The starting design is a 67-residue minibinder modelled against dehydrogenase/reductase SDR family member 6.

Target sequence: SMGRLDGKVILLSAAAQGIGRAAALAFAKEGAKVIATDINKSKLQELEEYYGIQTRVLDVTNKEQIENLAKEIEKIDVLCNVAGFVHHGTILECEETDWDFSMNVNIRSMYLMIKTFLPKMLTQKSGNIINMSSVASSIKGVVNRCVYSTSKAAVIGLTKSVAADFIEQGIRCNCICPGTVDTPSLQERIQARPNPEQALEDFLARQKTGRMATAEEVAQLFVYLASDESAYMTGNQLIIDGGWSL

Starting design: SEEQEAVKQRLTRELLQMMADGATEEQLRAFIRQAKADGASKSAIRTLRHWLAFFEYGADAEDEDED

In silico complex, binder last:
């Protein structure tokens, strides 16, 4: 009855809700010791009732906070960089403020987290990094996602670079590229549209399967990639999108 | 301007400190409303609203279209 992640110490960002929350819960269910982080203290604290989860408030764009957290963590087996922000707009609508915010949250944060925690993994001669990208990236041109797609394509590049540079030292690095995932944020956006039924139909039409993924479906891919079952996988961009990018 | 950028950075730091101190969404929204009333630039208000969306929804956050 040992779980798939027994004994693994997993640090993940944006764990308070959505995909990150589903992943934190799935990791703990499989026996991991989870260090769940987010900027939303009150929602993050909801995870404390689950065995195997401890929480830390963290702004992943703040280098000092990341470095201070690293001083508290002796061992880390898996680093999951989940934090992201979706700016809606074309290149003409994207202001420099939107660009800077998106790049800071979506890609610079992963650079900071990896740079801070990778040395610990190298000392251990073992480590596993999982980054959240998107289908809206170098995989598929998606309307109204200019800066978002640019940043998520950068995540794919970062993933492959870290994998290539550190494979001989026991490091794996992969990214997950979801399509449309049914989350509270998406549901609120649908309800805010002038015609919610049409908005729902438009989101559903993206996937050839006729439905959106659940956060739990994406979380199971995180579990697989975090586990030793995926030991031969590195440098990969793993699409989970119901056929949207076909 | 350099002055507007400095104000944006100060307001952002203040908002993030409120989050770290356990402020509620209502308190954060009130802070943003006050900043707008005090004449903060459009760039500053957009940045603060992006942080609020990120606070509310994490990895799934999207900015909202304005009227």
């Amino acid at each position: 009855s040992m779980g798939r992640l027994d004994g693994k110490v997993i640090l993940l960002s944006a764990a308070a809700q959505g995909i990150g929350r589903a992943a934190a819960l799935a990791f703990a269910k499989e026996g991991a010791k989870v260090i769940a982080t987010d900027i939303n203290k009150s929602k993050l604290q909801e995870l404390e009732e689950y065995y195997g989860i401890q929480t830390r408030v963290l702004d992943v764009t703040n280098k000092e906070q990341i470095e201070n957290l690293a001083k508290e963590i002796e061992k880390i087996d898996v680093l999951c960089n989940v934090a992201g922000f979706v700016h809606h707009g074309t290149i003409l609508e994207c202001e420099e403020t939107d660009w800077d915010f998106s790049m800071n949250v979506n890609i610079r944060s992963m650079y900071l987290m990896i740079k801070t925690f990778l040395p610990k993994m190298l000392t251990q001669k073992s480590g596993n990094i999982i980054n959240m990208s998107s289908v809206a990236s170098s995989i598929k041109g998606v309307v109204n996602r200019c800066v978002y797609s640019t940043s998520k394509a950068a995540v794919i590049g970062l993933t492959k670079s870290v994998a290539a540079d550190f494979i001989e030292q026991g490091i794996r690095c992969n990214c997950i590229c979801p399509g449309t995932v049914d989350t509270p944020s998406l549901q609120e956006r649908i309800q805010a549209r002038p015609n919610p039924e049409q908005a729902l139909e438009d989101f559903l039409a993206r996937q050839k399967t006729g439905r959106m993924a659940t956060a739990e479906e994406v979380a199971q891919l995180f579990v697989y990639l975090a586990s030793d079952e995926s030991a031969y996988m590195t440098g990969n961009q793993l699409i989970i999108d119901g056929g949207w990018s076909l | 301007s350099e002055e507007q950028e400095a104000v944006k950075q100060r307001l952002t730091r203040e908002l993030l400190q409120m989050m770290a101190d356990g402020a509620t969404e209502e308190q954060l929204r009130a802070f943003i409303r006050q900043a707008k009333a005090d004449g903060a630039s459009k760039s500053a208000i957009r940045t603060l609203r992006h942080w609020l969306a990120f606070f509310e929804y994490g990895a799934d956050a999207e900015d909202e279209d304005e009227d």

The binder lays its third helix and the following loop across the target. Its H50, W51, F54 and F55 cover a largely nonpolar surface that includes target I39, F85, F101 and V105. Beside them, binder S43 hydrogen-bonds to target T97, and binder R46 forms a salt bridge with target D98. The acidic loop runs along target V86 and reaches target R145 and R189.

All structures and binding effects here are model predictions, and experiments might show otherwise.

## Trial 1: W51H

Introduced into the starting design, the W51H swap is predicted to impair binding severely. The tryptophan rests against target I39, D59, T61 and F101, whereas the histidine variant cannot be placed reliably. A smaller, more polar ring probably fills this site poorly. The starting design remains the current lead.

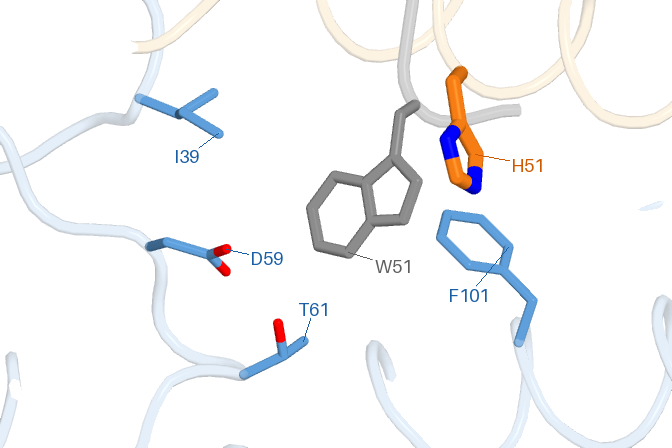
W51H, with the old side chain in gray, the new in orange, and target I39, D59, T61 and F101 in blue. Dashes in these pictures mark polar contacts in a single prediction; the text counts only contacts that most of the models share.

## Trial 2: D63A

For the D63A variant, the predicted strength of binding persists. The loop aspartate lies against target F85 and hydrogen-bonds to target H87 and the backbone of V86 and H88. Alanine keeps only the F85 contact. Removing a negative charge near target D98 may offset the lost bonds. The swap is not kept.

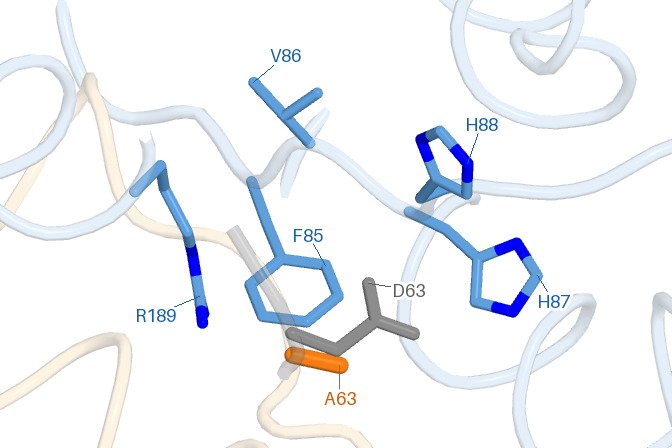
D63A beside target F85, V86, H87 and H88.

## Trial 3: G22I and A59S

With G22I and A59S together, predicted affinity falls far below that of the current lead. Isoleucine presses on target K41, which glycine only grazed, while serine keeps alanine's contacts with target V82 and A83. Losing a flexible loop glycine or burying a hydroxyl could be costly, but neither swap is tested alone.

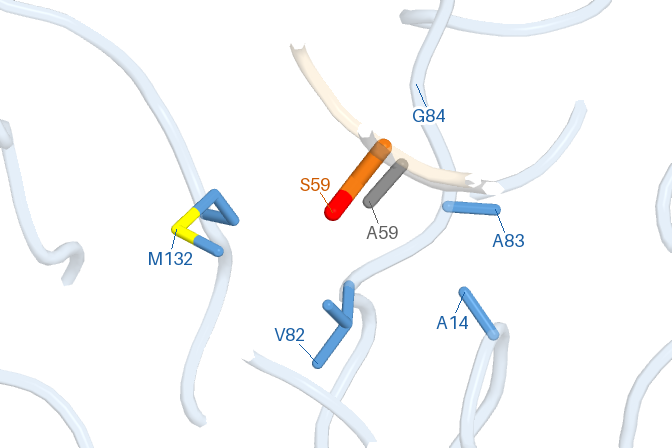
A59S among target A14, V82, A83 and G84.

## Trial 4: A53W

As a variant of the current lead, A53W is predicted to bind about equally well. Alanine and tryptophan alike only skim target F85 from the third helix, so the added bulk appears to find nothing useful to cover. Alanine stays.

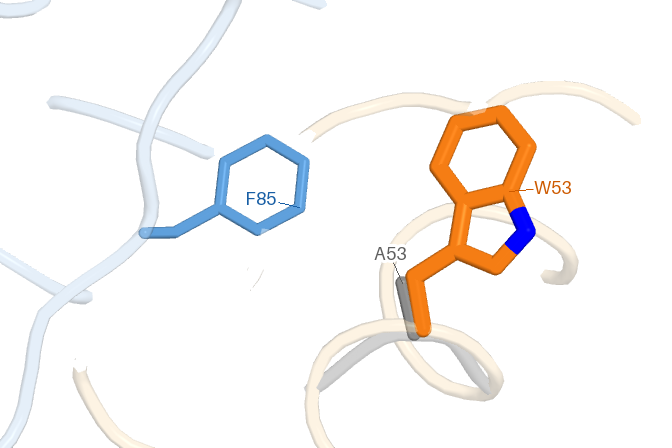
A53W near target F85.

## Trial 5: L16Y

Placed in the current lead, L16Y sharply impairs modelled binding. Leucine, in the first helix, scarcely reaches target D59, and tyrosine hydrogen-bonds to it. Elsewhere, however, binder E62 loses its packing and salt bridge with target R189. The larger ring may shift the binder at a cost the new bond cannot repay.

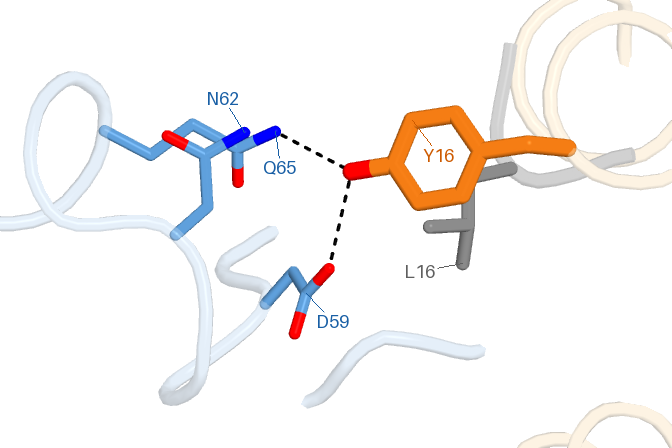
L16Y with target D59, N62 and Q65.

## Trial 6: M19L

For the M19L variant, computed binding strength shrinks. Leucine settles against target I39, which methionine only brushes. The closer contact does not explain the decline, and methionine stays.

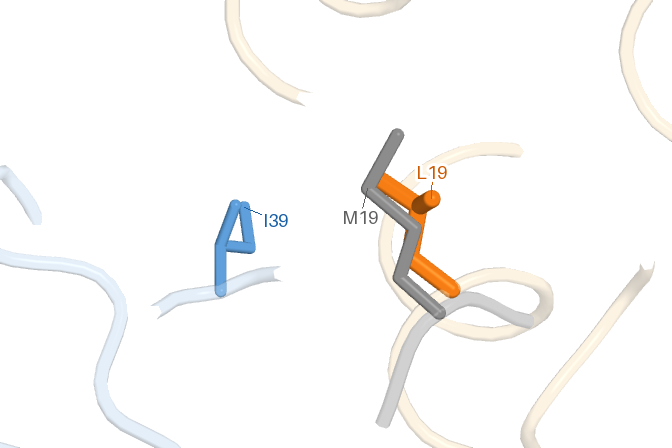
M19L next to target I39.

## Trial 7: H50F

With H50F, predicted affinity is retained. Phenylalanine keeps histidine's contacts with target F85 and F101, and leans on target D98 where histidine made a hydrogen bond. That bond seems replaceable by nonpolar contact. The current lead is unchanged.

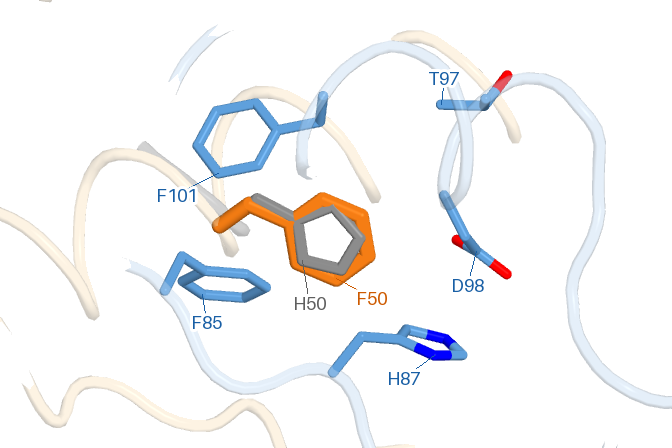
H50F facing target F85, D98 and F101.

## Trial 8: W51L and D60L

The variant carrying W51L and D60L is predicted to be a far weaker binder. It gives up the tryptophan lying on target I39 and F101, along with an aspartate that touches target T183 and makes a backbone hydrogen bond with target S185. No dependable bound arrangement emerges. The result echoes W51H, although either swap could be responsible here.

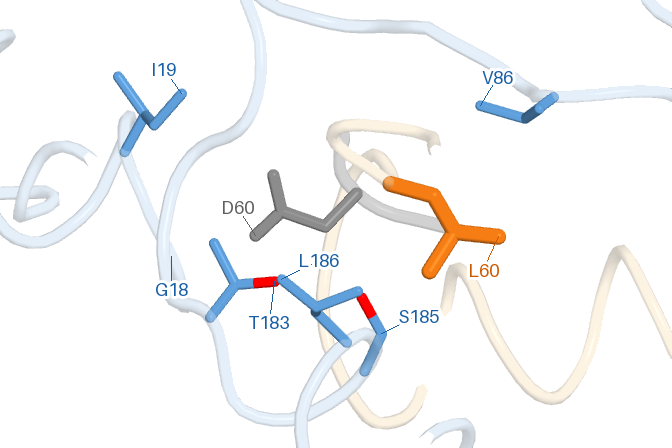
D60L among target V86, T183, S185 and L186.

## Trial 9: F55N

Swapped into the current lead, F55N greatly impairs predicted binding. Phenylalanine covers target I39 and N40, with a backbone hydrogen bond to the latter. With asparagine the binder sits differently, and the new residue just grazes target T183. The ring probably helps hold the helix in place.

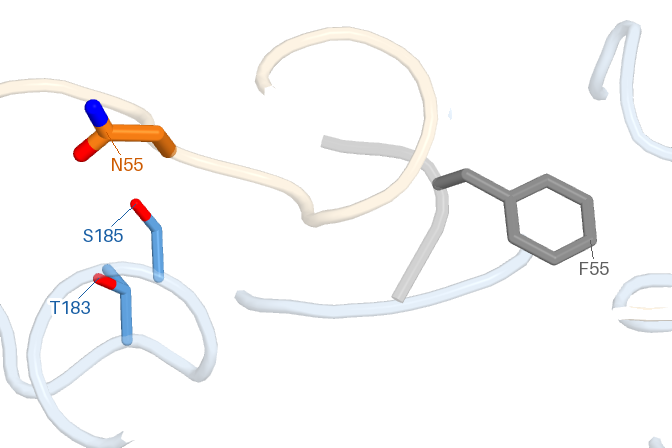
F55N near target T183 and S185, with the old binder laid onto the new pose.

## Trial 10: H50M

For the H50M variant, the predicted strength of binding grows. Methionine gives up the hydrogen bond to target D98 but fits against target F85, T97, D98 and F101, while binder W51 loses contact with target D59. Since phenylalanine brought no gain, a flexible fit may matter beyond nonpolar character alone. This variant becomes the current lead.

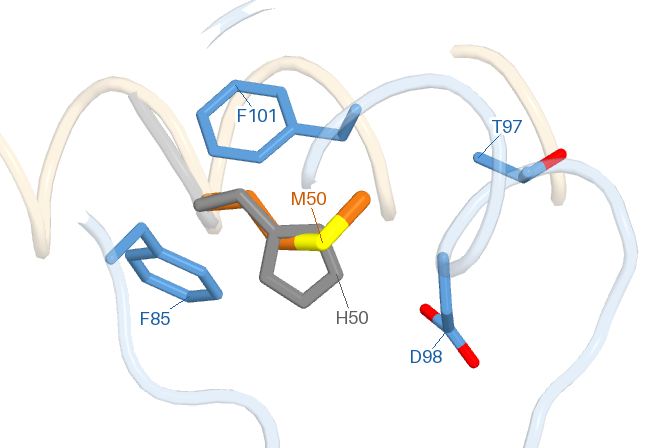
H50M facing target F85, T97, D98 and F101.

## Trial 11: F55E and G58H

With F55E and G58H, modelled affinity is diminished. Glutamate still lies on target I39 and N40, and trades a backbone hydrogen bond to N40 for a side-chain one. Histidine reaches target A14, whereas glycine skimmed target Q17 and G84, and binder A59 loses contact with target V82. A charge beside I39 or crowding in the loop might account for the loss. Neither swap is kept.

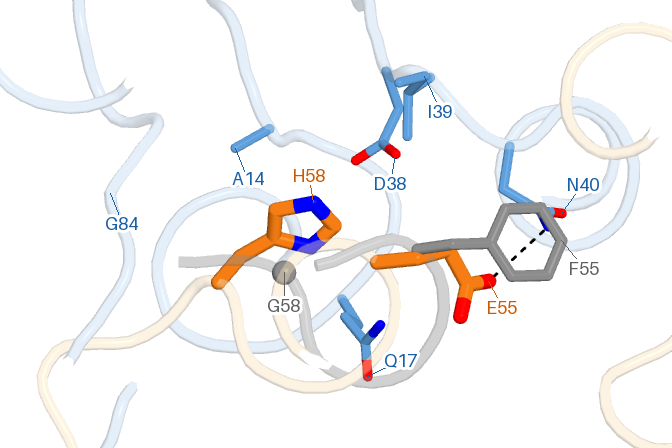
F55E and G58H with target A14, Q17, I39, N40 and G84.

## Trial 12: E64V

As a variant of the current lead, E64V is an equally effective binder in the model. Glutamate has no steady partner, while valine meets target F203. This added nonpolar contact in the tail brings no evident benefit, and glutamate stays.

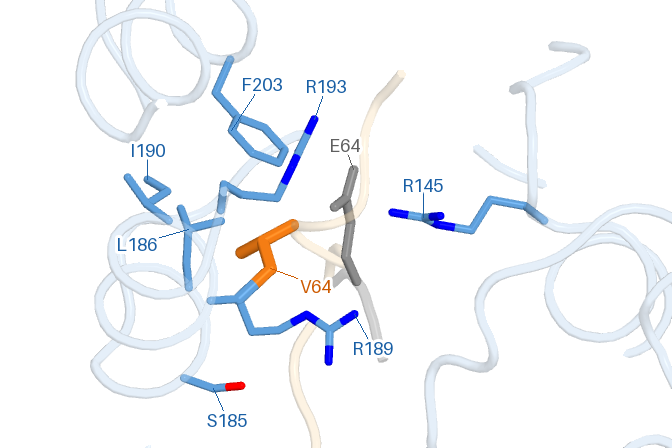
E64V with target R189, I190, R193 and F203.

## Trial 13: D63L

Introduced into the current lead, D63L boosts predicted binding. By now the aspartate only brushes target V86, and leucine makes only glancing contact with target F85 and V86. The larger changes lie elsewhere. Binder D60 gains a backbone hydrogen bond with target G84, contact with target V86 and a hydrogen bond to target Y148, while binder F54 leaves target G84 and V105. The benefit may therefore be indirect, through a reseated loop. D63L joins H50M in the current lead.

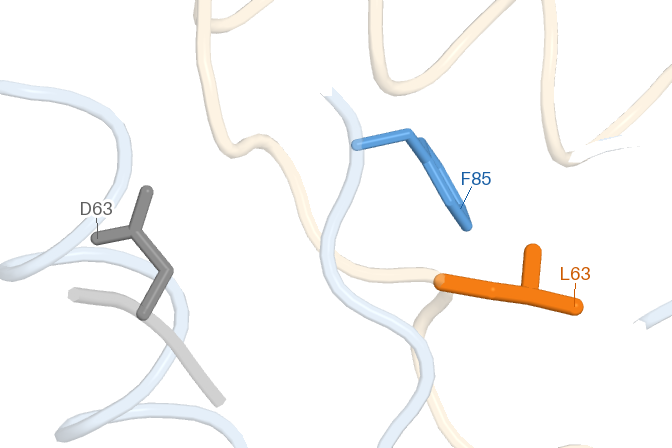
D63L near target F85, with the old binder laid onto the new pose.

## Trial 14: M50I and F54I

For the variant with M50I and F54I, computed binding strength holds. At position 50, isoleucine keeps target F85 and F101 but loses T97. At position 54, it keeps target I39 and exchanges A83 for F85 and F101. The swaps could each be neutral or could cancel, and the pair is set aside.

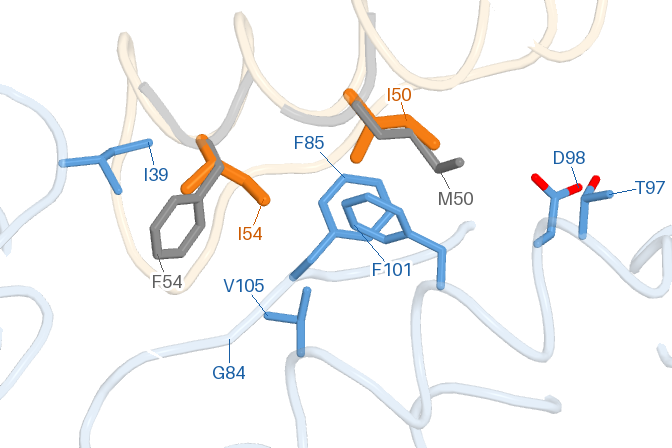
M50I and F54I against target I39, F85, T97 and F101.

## Trial 15: F54I and F55W

With F54I and F55W, predicted affinity improves over the current lead. Where binder F54 touched target I39 and A83, isoleucine nestles among I39, F85, F101 and V105. Tryptophan preserves phenylalanine's packing on target I39 and N40 and the backbone hydrogen bonds to target Q17 and N40. Binder T47 now meets target F101, and binder S43 takes over from M50 in packing against target T97. The helix seems to fit the nonpolar surface better, though neither swap can be credited alone. Both are carried forward.

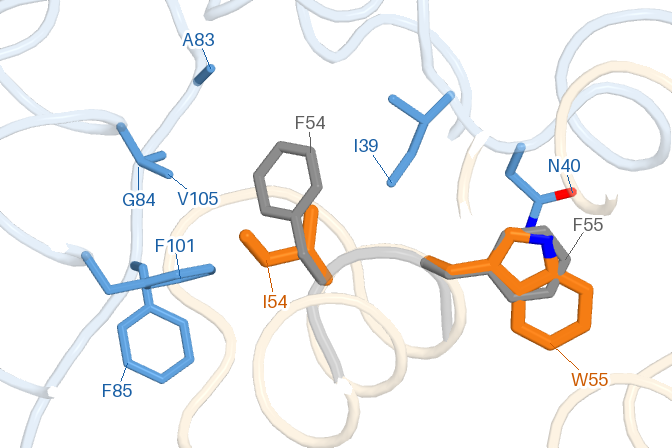
F54I and F55W against target I39, N40, F85, F101 and V105.

## Trial 16: E64R

The E64R variant is expected to bind about as well as the current lead. Glutamate now sits on target A192, near the like charge of target E188. Arginine keeps the A192 contact and removes that repulsion, which suggests that charge matters little here. The swap is not adopted.

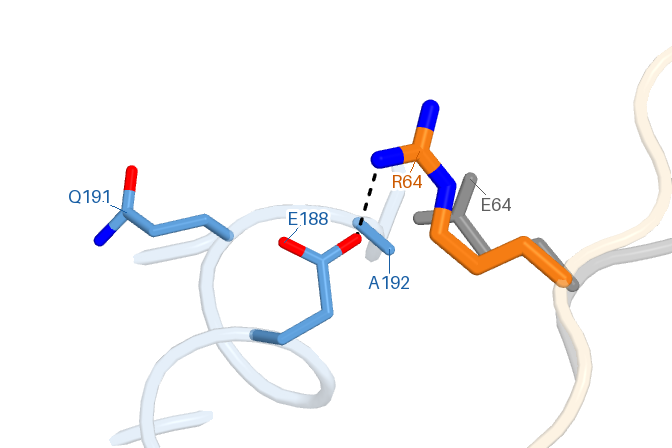
E64R beside target E188, Q191 and A192.

## Trial 17: S43Y and E62Q

Swapped in together, S43Y and E62Q leave predicted binding essentially unaltered. Tyrosine stays against target T97 without serine's hydrogen bond. Glutamine loses the salt bridge to target R193 but hydrogen-bonds to target H88 and R189, and neighboring loop contacts rearrange. These exchanges may balance, and the current lead stands.

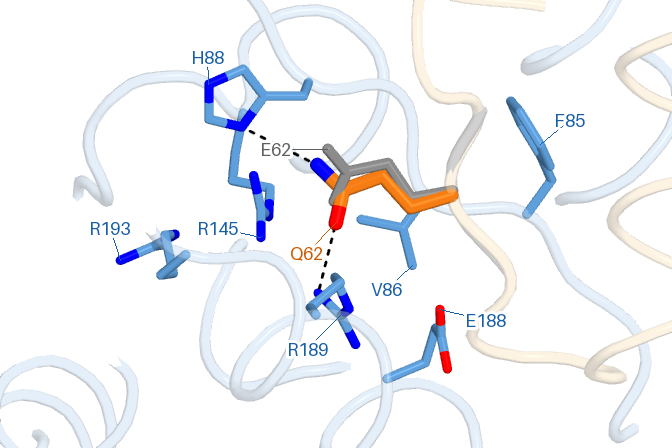
E62Q among target V86, H88, R189 and R193.

## Trial 18: E62Y

For the E62Y variant, modelled binding strength persists. Tyrosine lies against target H88 and R189, giving up contact with target V86 and the salt bridge to target R193. Binder D60 shifts from target G84 and V86 to T183. The loop apparently has several comparable ways to settle, and the swap is not kept.

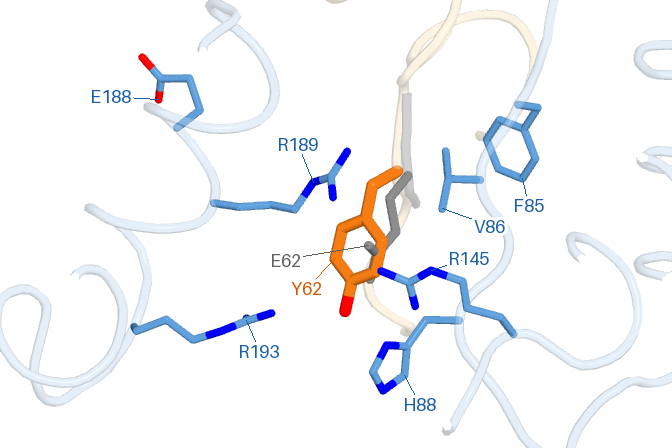
E62Y among target V86, H88, R189 and R193.

## What the target wants

The best design carries H50M, F54I, F55W and D63L. It is predicted to bind far better than the starting design, with a confidently modelled interface.

Final design: SEEQEAVKQRLTRELLQMMADGATEEQLRAFIRQAKADGASKSAIRTLRMWLAIWEYGADAELEDED

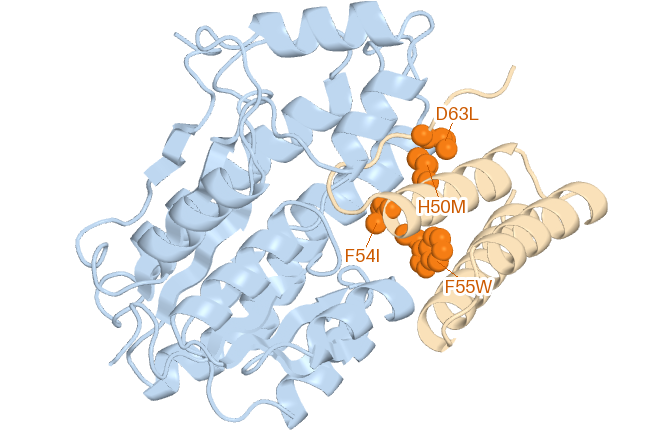
The final complex, with the target pale blue, the binder pale orange and the side chains that differ from the start as orange spheres.

The predictions favor a nonpolar helix face shaped to target I39, F85, F101 and V105. On the binder, that means flexible methionine at 50, tryptophan at 51, and isoleucine at 54 paired with a large aromatic at 55. Around this core, the best design keeps a salt bridge from binder R46 to target D98 and backbone hydrogen bonds to target Q17, N40, G84 and V86. Leucine is favored at binder position 63, perhaps for how it seats the loop.

Binder positions 43, 53, 62 and 64 tolerate the swaps tried without predicted gain. The predictions disfavor smaller side chains at 51, small polar or charged ones at 55, tyrosine at 16, leucine at 19, and the pairing of G22I with A59S. An added contact is not enough in itself, since the predicted gains come with a changed fit of the helix or its adjoining loop.